# Mutating a nanobody against a flavin reductase-like protein

The target was a flavin reductase-like domain-containing protein.

Target sequence: MGMDSQELRRVMGHFATGVTVVTTRDKDGNPSGLTVNAFNSLSINPPLALICIGKAAECYSLFEESGVFAANLLSEEQEELSRRFATKGIEKFAGVKWRKGQNDVPLLDGAIGYIECKIINQYDGGDHTIYIGEIVNATAADDRPLLFFNGRYRRLSRQEE

Starting nanobody, numbered sequentially along the chain: EVQLLESGGGLVQPGGSLRLSCAASGRTLSDYNLAWFRQAPGKERELVSEINIGGSTNYADSVKGRFTISRDNSKNTLYLQMNSLKPEDTAVYYCNAEDSWTTIDGEYWGQGTLVTVSS

This is the structural model for those sequences.
């Protein structure tokens, strides 16, 4: 019935991406998040981004509950942070340095960029939900990204000055 | 969800061999990128070997030519064949499975199995 899931996963893994940790919070301000590479820019006017969140994610319900998220664009030095936020059943924020951004979204120290959003729409995407975020703040650092390609974390080659 | 259980660790003399196994339950390993990591006392956890969904393998330079990663989908098990073992291979070895869909969501770890190579 339809495409083989192994082949689909293999083929889609050839689309190289950056890596984010998408963060949100509960009603009491406690931070939560997960590793996501299904992040895209969407619009300049108005300024919009999108994320795709798996319905089986531990923090899935918090996105609708809080109505906010941040995409933390990971640096090449943050592979372990990525693996941490991809691991279920642990205290993801224990020992992790973070601060509050706009609307109290958690921002993870050391990222190369931060896209802070209010959720303005959501759409059913099968086993994921697409959230459309209005960008309320965006910052970046001049640093090297963590990449993911063909099932492996990757790094850019060093660029001379 | 997938649960991972390593076995096959133990004490071995330099030059010896061991075969580590990682049995999976809950879901098939065929949907995951798989890896072995190790952590020696006082050191950071390091990648030892990996095999992606497509069957492509990769090895740390320190083990290349001595270790072989493989999977047996019929037994839902990942293996690491370790030959020509050296004292510096002493570590706790961890099995790792990573869901490679559009979100890097669902990374799973075993509890680890100890390998001691004693001269």
């Amino acid at each position: 019935m339809g495409m083989d899931s192994q082949e689909l996963r293999r083929v889609m893994g050839h689309f190289a991406t950056g890596v984010t940790v998408v963060t949100t919070r509960d009603k009491d301000g406690n931070p939560s998040g997960l590793t996501v590479n299904a992040f895209n820019s969407l619009s300049i006017n108005p300024p919009l981004a999108l994320i795709c969140i798996g319905k089986a994610a531990e923090c899935y319900s918090l996105f609708e509950e809080s109505g906010v998220f941040a995409a933390n664009l990971l640096s090449e030095e943050q592979e372990e942070l990525s693996r941490r936020f991809a691991t279920k059943g642990i205290e993801k924020f224990a020992g992790v340095k973070w601060r509050k951004g706009q609307n109290d979204v958690p921002l993870l120290d050391g990222a190369i960029g931060y896209i802070e959003c209010k959720i303005i729409n959501q759409y059913d995407g099968g086993d994921h939900t697409i959230y459309i975020g209005e960008i309320v703040n965006a910052t970046a650092a001049d640093d090297r990204p963590l990449l993911f390609f063909n099932g492996r974390y990757r790094r850019l080659s060093r660029q001379e000055e | 969800e997938v649960q991972l259980l390593e076995s096959g660790g133990g004490l071995v003399q330099p030059g010896g061999s061991l075969r580590l196994s990682c049995a999976a339950s809950g879901r098939t390993l065929s949907d995951y990128n798989l890896a072995w990591f190790r952590q020696a006392p006082g050191k950071e956890r390091e990648l030892v070997s990996e095999i992606n969904i497509g069957g492509s393998t990769n090895y740390a330079d320190s083990v290349k030519g001595r270790f072989t990663i493989s999977r047996d989908n019929s037994k839902n098990t990942l293996y690491l064949q370790m030959n020509s073992l050296k004292p510096e291979d002493t570590a706790v070895y961890y099995c790792n499975a990573e869901d490679s869909w559009t979100t890097i969501d669902g990374e799973y770890w075993g509890q680890g199995t100890l390998v001691t190579v004693s001269s």

All structures here were computed, and every statement about binding is a prediction drawn from them, not a measurement.

## 1. Thr103 to Asn, Glu107 to Val

When Thr103 to Asn and Glu107 to Val were introduced into CDR3 of the starting design, our first template, predicted binding held steady. Thr103 had rested against the target's Val36, whereas Asn hydrogen-bonded to its His128 and the backbone of its Cys52. Val107 kept the backbone bond to target Ala86 and reached Thr87, but gave up the salt bridge to Arg83, which the binder's Glu98 took over. Gains and losses may have cancelled, and the template stayed.

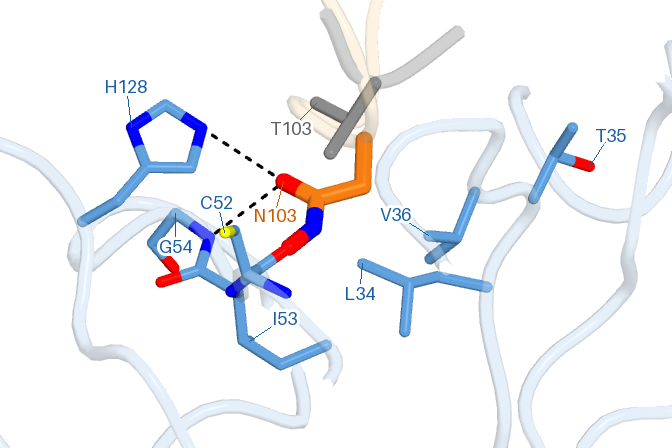
Thr103 to Asn near target Val36, Cys52 and His128, with the old side chain in gray, the new one in orange and the target in blue. Here and below, any dashes link polar atoms that lie close in one sampled model; the text goes by what most predictions agree on, which may be fewer bonds.

## 2. Asn33 to Asp, Thr102 to Gly, Ile104 to Leu

Basically, Asn33 to Asp, Thr102 to Gly and Ile104 to Leu pushed predicted binding nowhere. In CDR1, Asp33 lay against target Gly151 just as Asn had. The CDR3 positions, previously only grazing the target, formed backbone hydrogen bonds: Gly102 with its Asn37 and Ala38, and Leu104 with its Thr35. These closer contacts brought no clear benefit, so nothing was kept.

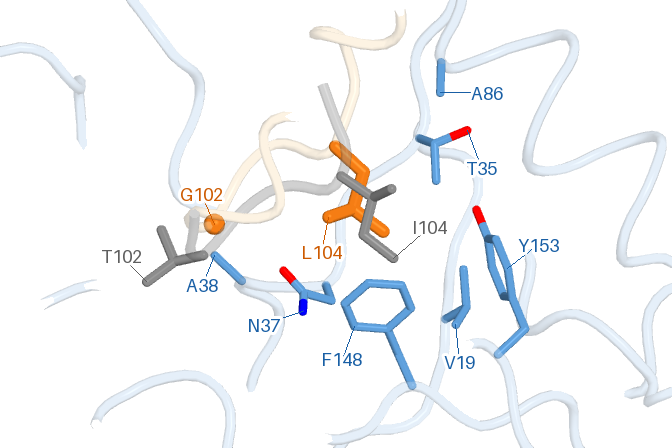
Ile104 to Leu and Thr102 to Gly beside target Thr35, Asn37 and Ala38.

## 3. Ser56 to Leu, Asn58 to Phe, Glu107 to Arg

The modelled grip of the variant carrying Ser56 to Leu, Asn58 to Phe and Glu107 to Arg neither tightened nor loosened. In CDR2, Leu56 lost the backbone hydrogen bond to target Arg152, while Phe58 leaned on that arginine as Asn had. Arg107 still packed against target Arg83, now placing like charges together. The template was unchanged, but the tie suggested that the salt bridge at 107 was dispensable.

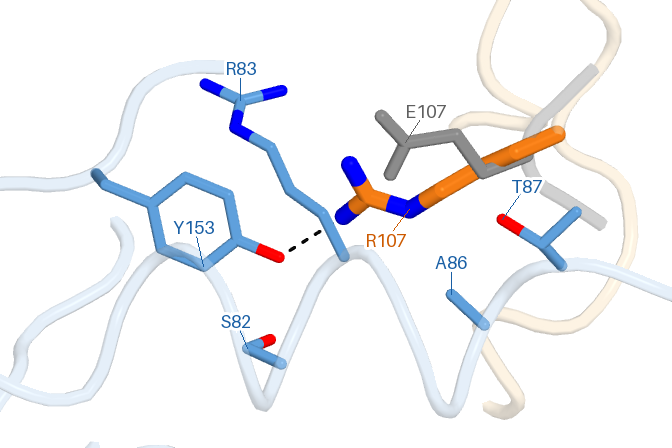
Glu107 to Arg next to target Arg83, Ala86 and Thr87.

## 4. Thr102 to Asn

Thr102 to Asn on its own left predicted affinity matched to the template. Where Thr had only brushed the target, Asn settled against its Ala38 and His128 and bonded backbone to backbone with its Asn37 and Ala38. As in step 2, drawing this part of CDR3 closer was not enough, and the mutation was set aside.

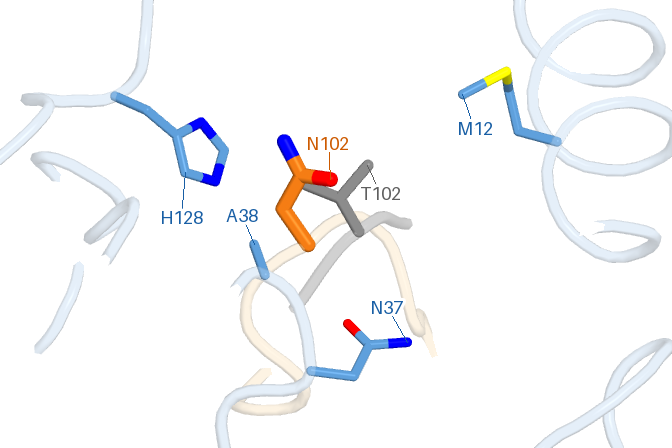
Thr102 to Asn among target Asn37, Ala38 and His128.

## 5. Gly54 to Gln, Asp105 to Tyr, Gly106 to Lys

With Gly54 to Gln, Asp105 to Tyr and Gly106 to Lys, predicted binding weakened sharply. The variant could not be placed reliably on the target and was dropped. In the template, the binder's Gly54 in CDR2 lay near target Arg10, Asp105 made only glancing contact, and Gly106 shared a backbone bond with target Ala86. Replacing glycines can cause crowding or strain a loop, but no single mutation could be blamed.

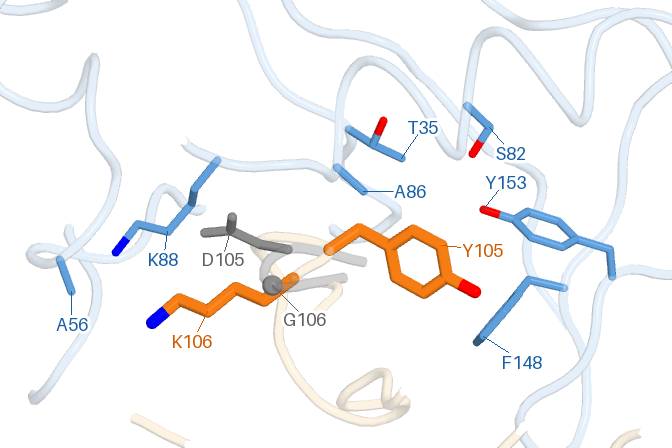
Asp105 to Tyr and Gly106 to Lys, with target Thr35, Ala86 and Lys88.

## 6. Glu50 to Trp, Asn58 to Tyr

When Glu50 to Trp and Asn58 to Tyr were introduced into CDR2, predicted binding declined steeply, leaving no trustworthy model of the complex. Both original residues had packed against target Arg152, and Glu50 had also formed a salt bridge with it. An aromatic ring at 58 had been tolerated in step 3, so suspicion fell on the bulky, uncharged Trp50. The template stayed.

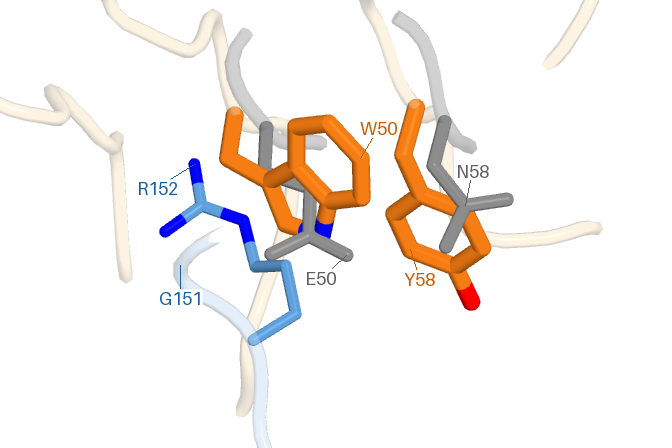
Glu50 to Trp and Asn58 to Tyr by target Gly151 and Arg152.

## 7. Ser30 to Gly, Gly54 to Tyr

Basically, Ser30 to Gly and Gly54 to Tyr pushed predicted binding far downward, and both were discarded. Ser30 in CDR1 had touched Gln6 on a target helix, and the binder's Gly54 had sat near Arg10 on the same helix. The new contacts were too uncertain to read. As in step 5, a large residue had replaced Gly54, hinting that the position needs glycine's small size or flexibility, though neither step isolated it.

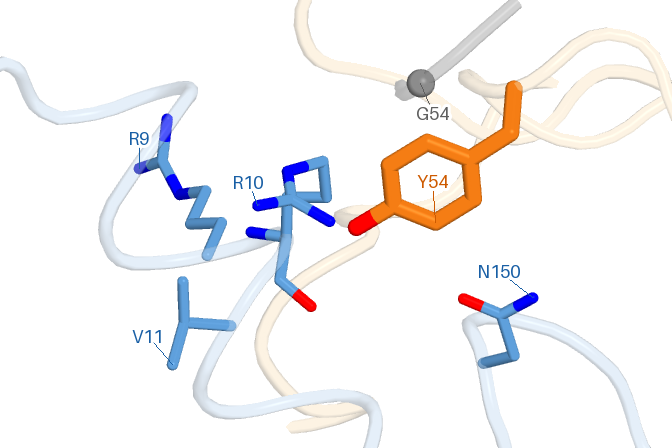
Gly54 to Tyr near target Arg9, Arg10 and Asn150.

## 8. Glu50 to Tyr, Thr102 to Asn

The predicted grip of the variant with Glu50 to Tyr and Thr102 to Asn loosened greatly. No dependable binding arrangement emerged, and the template stood. Since Asn102 alone had been harmless, the likely cause was Tyr50, which put a large neutral ring where a carboxylate had paired with target Arg152.

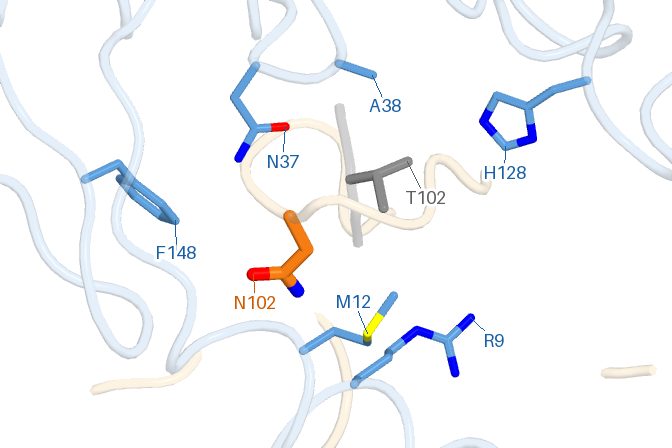
Thr102 to Asn, with target Asn37, Ala38 and His128.

## 9. Glu50 to Arg

Glu50 to Arg alone left predicted affinity far below that of the template, and it was rejected. Again the complex could not be modelled with confidence. The mutation turned the partner of target Arg152 into a like charge. Trp, Tyr and Arg are all larger than Glu and all lack its negative charge, so size, charge or both could explain the losses at this position.

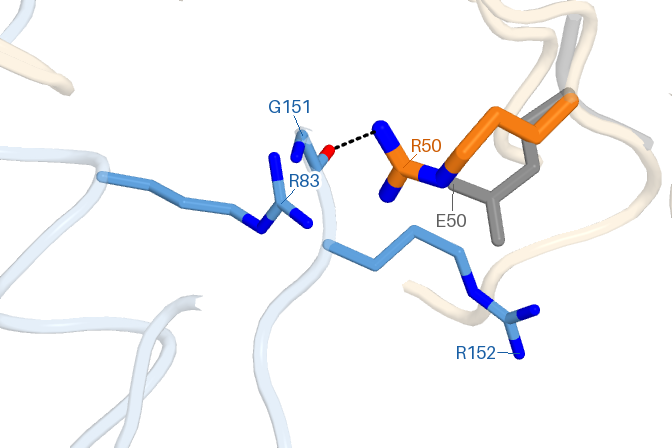
Glu50 to Arg with target Arg83, Gly151 and Arg152.

## 10. Leu29 to Ile

With Leu29 to Ile, predicted binding held steady. Neither side chain at this CDR1 position made consistent contact with the target, so exchanging similar hydrophobic residues probably changed little. Leu29 was retained.

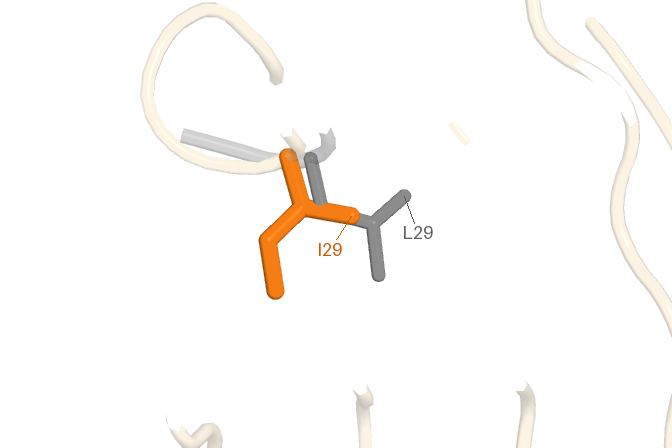
Leu29 to Ile, with no target residue near enough to be drawn.

## 11. Ser30 to His, Thr103 to Glu

When Ser30 to His and Thr103 to Glu were introduced into the template, predicted binding declined. His30 preserved the packing on target Gln6 and added a hydrogen bond to it through the backbone. Glu103 stayed against target Val36 and gained a hydrogen bond to His128. These contacts did not explain the loss. Placing a charge beside a valine may have carried a cost, but neither mutation was tested alone, and both were dropped.

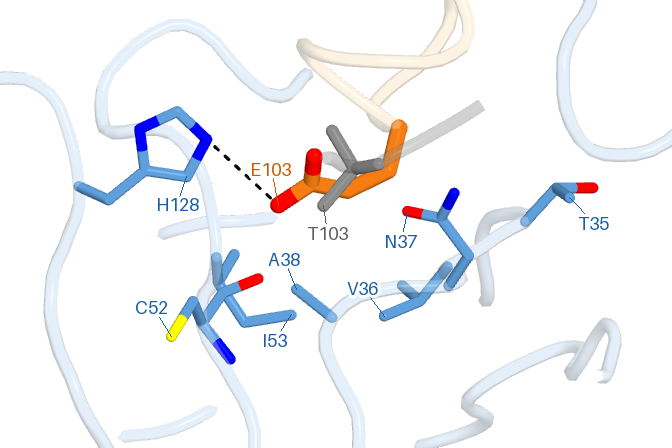
Thr103 to Glu near target Val36, Cys52 and His128.

## 12. Ser100 to His, Thr102 to Asn, Glu107 to Leu

Basically, Ser100 to His, Thr102 to Asn and Glu107 to Leu pushed predicted binding upward, and this variant became the template. Ser100 had only skimmed target Arg9, whereas His packed against the ring of target Phe148. The binder's Glu98 left that ring and hydrogen-bonded to target Tyr153. Asn102 again engaged the target's Asn37, Ala38 and His128. Leu107 gave up the salt bridge but covered target Arg83, Ala86 and Thr87 and kept the backbone bond to Ala86.

A ring against Phe148 and a hydrophobic side chain over the target's helix are both plausible sources of the gain. Asn102 had done little alone, so the other mutations or the combination probably mattered.

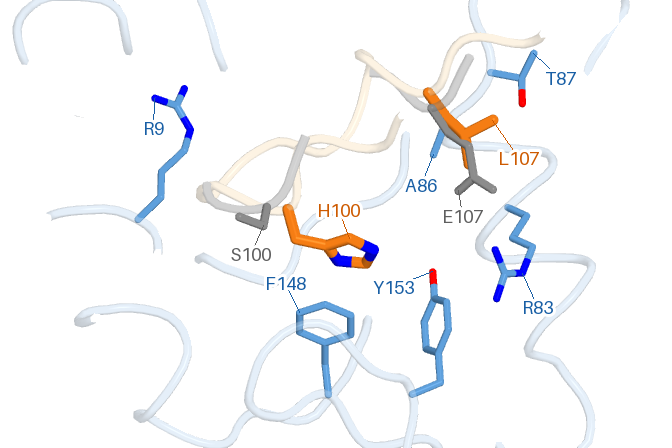
Glu107 to Leu and Ser100 to His with target Arg83, Ala86, Thr87 and Phe148.

## 13. Glu98 to Phe, Ile104 to Asp

The modelled grip of the variant with Glu98 to Phe and Ile104 to Asp tightened, and both mutations were carried forward. Glu98, at the start of CDR3, had bonded to target Arg83 and Tyr153, while Phe packed against target Phe148. Ile104 had lain along the target's Thr35, Asn37 and Ala86. Asp instead touched its Leu34 and hydrogen-bonded to the backbone of its Gly54.

The loop apparently shifted, because the binder's Asn102 lost its bonds to target Asn37 and Ala38. Aromatic packing at 98 and a polar anchor at 104 may each have helped, but their shares could not be separated.

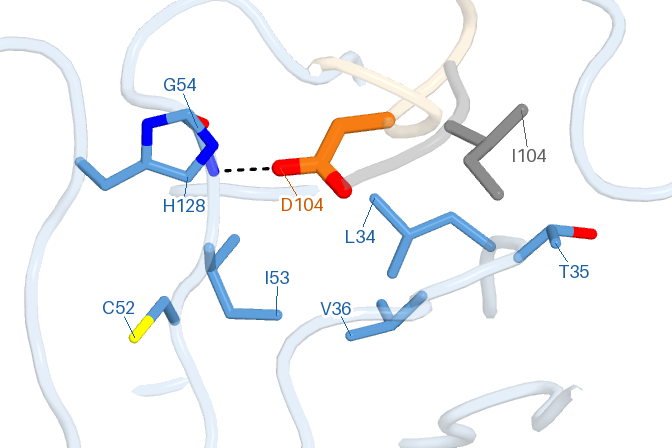
Ile104 to Asp near target Leu34, Thr35 and Gly54.

## 14. Thr103 to Asn

Thr103 to Asn increased predicted affinity relative to the template and was adopted. By now, Thr103 had been touching and hydrogen-bonding to target Thr35. Asn packed against target Val36, hydrogen-bonded to the backbone of Asn37 and paired its own backbone with that of target Gly54. On either side, the binder's Asn102 gained a bond to target His128 and Asp104 reached target Ala56.

A neutral amide can both donate and accept hydrogen bonds, which seemed to suit this stretch of exposed target backbone. The same mutation had been part of a tie in step 1, so its value probably depended on the surrounding loop.

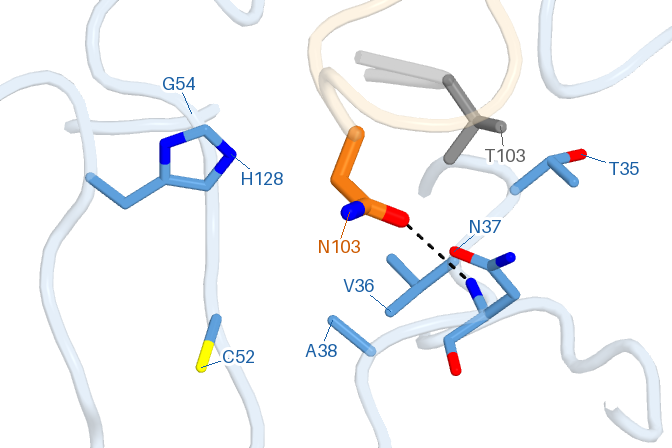
Thr103 to Asn among target Val36, Asn37, Gly54 and His128.

## 15. Asp105 to Val

With Asp105 to Val, predicted binding weakened. Although peripheral at the start, Asp105 now formed a salt bridge with target Lys92, touched Lys88 and hydrogen-bonded to the backbone of Glu58, despite their like charges. Val kept only the Lys88 contact, and the binder's Asn102 and Asn103 also lost hydrogen bonds. The carboxylate probably helped hold the loop in place, so Asp105 stayed.

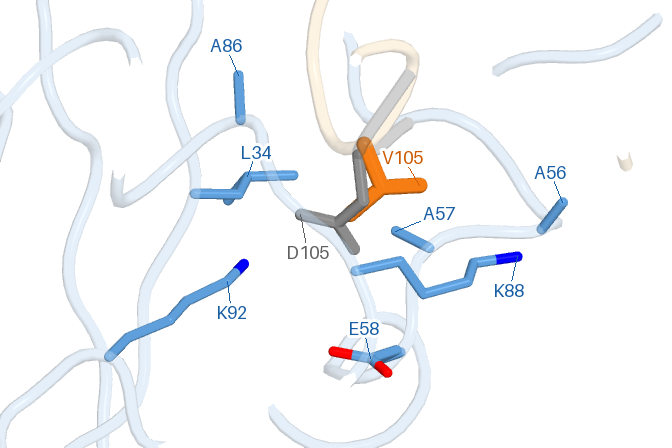
Asp105 to Val near target Glu58, Lys88 and Lys92.

## What the predictions favor

The best design came from step 14 and was predicted to bind far better than the start, with a confidently modelled interface. All its mutations lay in CDR3: Glu98 to Phe, Ser100 to His, Thr102 to Asn, Thr103 to Asn, Ile104 to Asp and Glu107 to Leu.

Final sequence: EVQLLESGGGLVQPGGSLRLSCAASGRTLSDYNLAWFRQAPGKERELVSEINIGGSTNYADSVKGRFTISRDNSKNTLYLQMNSLKPEDTAVYYCNAFDHWNNDDGLYWGQGTLVTVSS

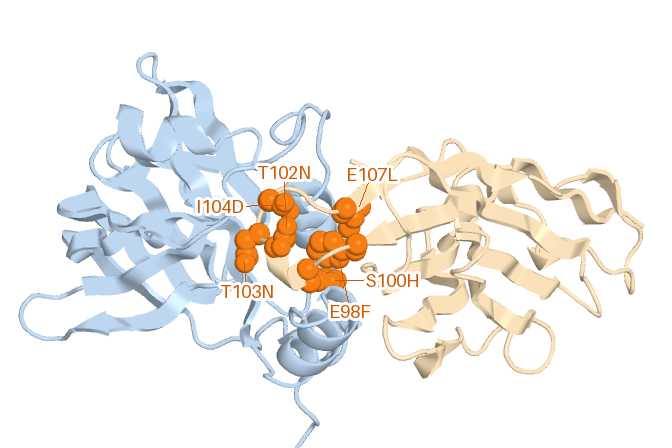
The final complex, with the target in pale blue, the binder in pale orange and the mutated side chains as orange spheres.

The predictions favor a CDR3 with packing residues at its ends and polar ones in the middle. The ends take rings at 98 and 100, which finished against target Ala86 and Phe148 respectively, and Leu107 over target Arg83, Ala86 and Thr87. The middle takes Asn102, Asn103 and Asp104 near the target's His128, Asn37 and Gly54, with Asp105 facing its Lys92. Of these, only Asn103 and Asp105 showed their worth in isolation.

Several original binder residues also carried the modelled interface. Asp31 and Asp99 paired with target Arg9, Ile53 lay along the same helix, Trp101 packed on target Met12, and Gly106 bonded to the backbone of target Ala86. Glu50 is best kept beside target Arg152, even though the final model showed packing there without the salt bridge.

The predictions argue against aromatic or positive residues at binder position 50 and a hydrophobic one at 105. More tentatively, they also disfavor bulk in place of the binder's Gly54 and the pairing of His30 with Glu103.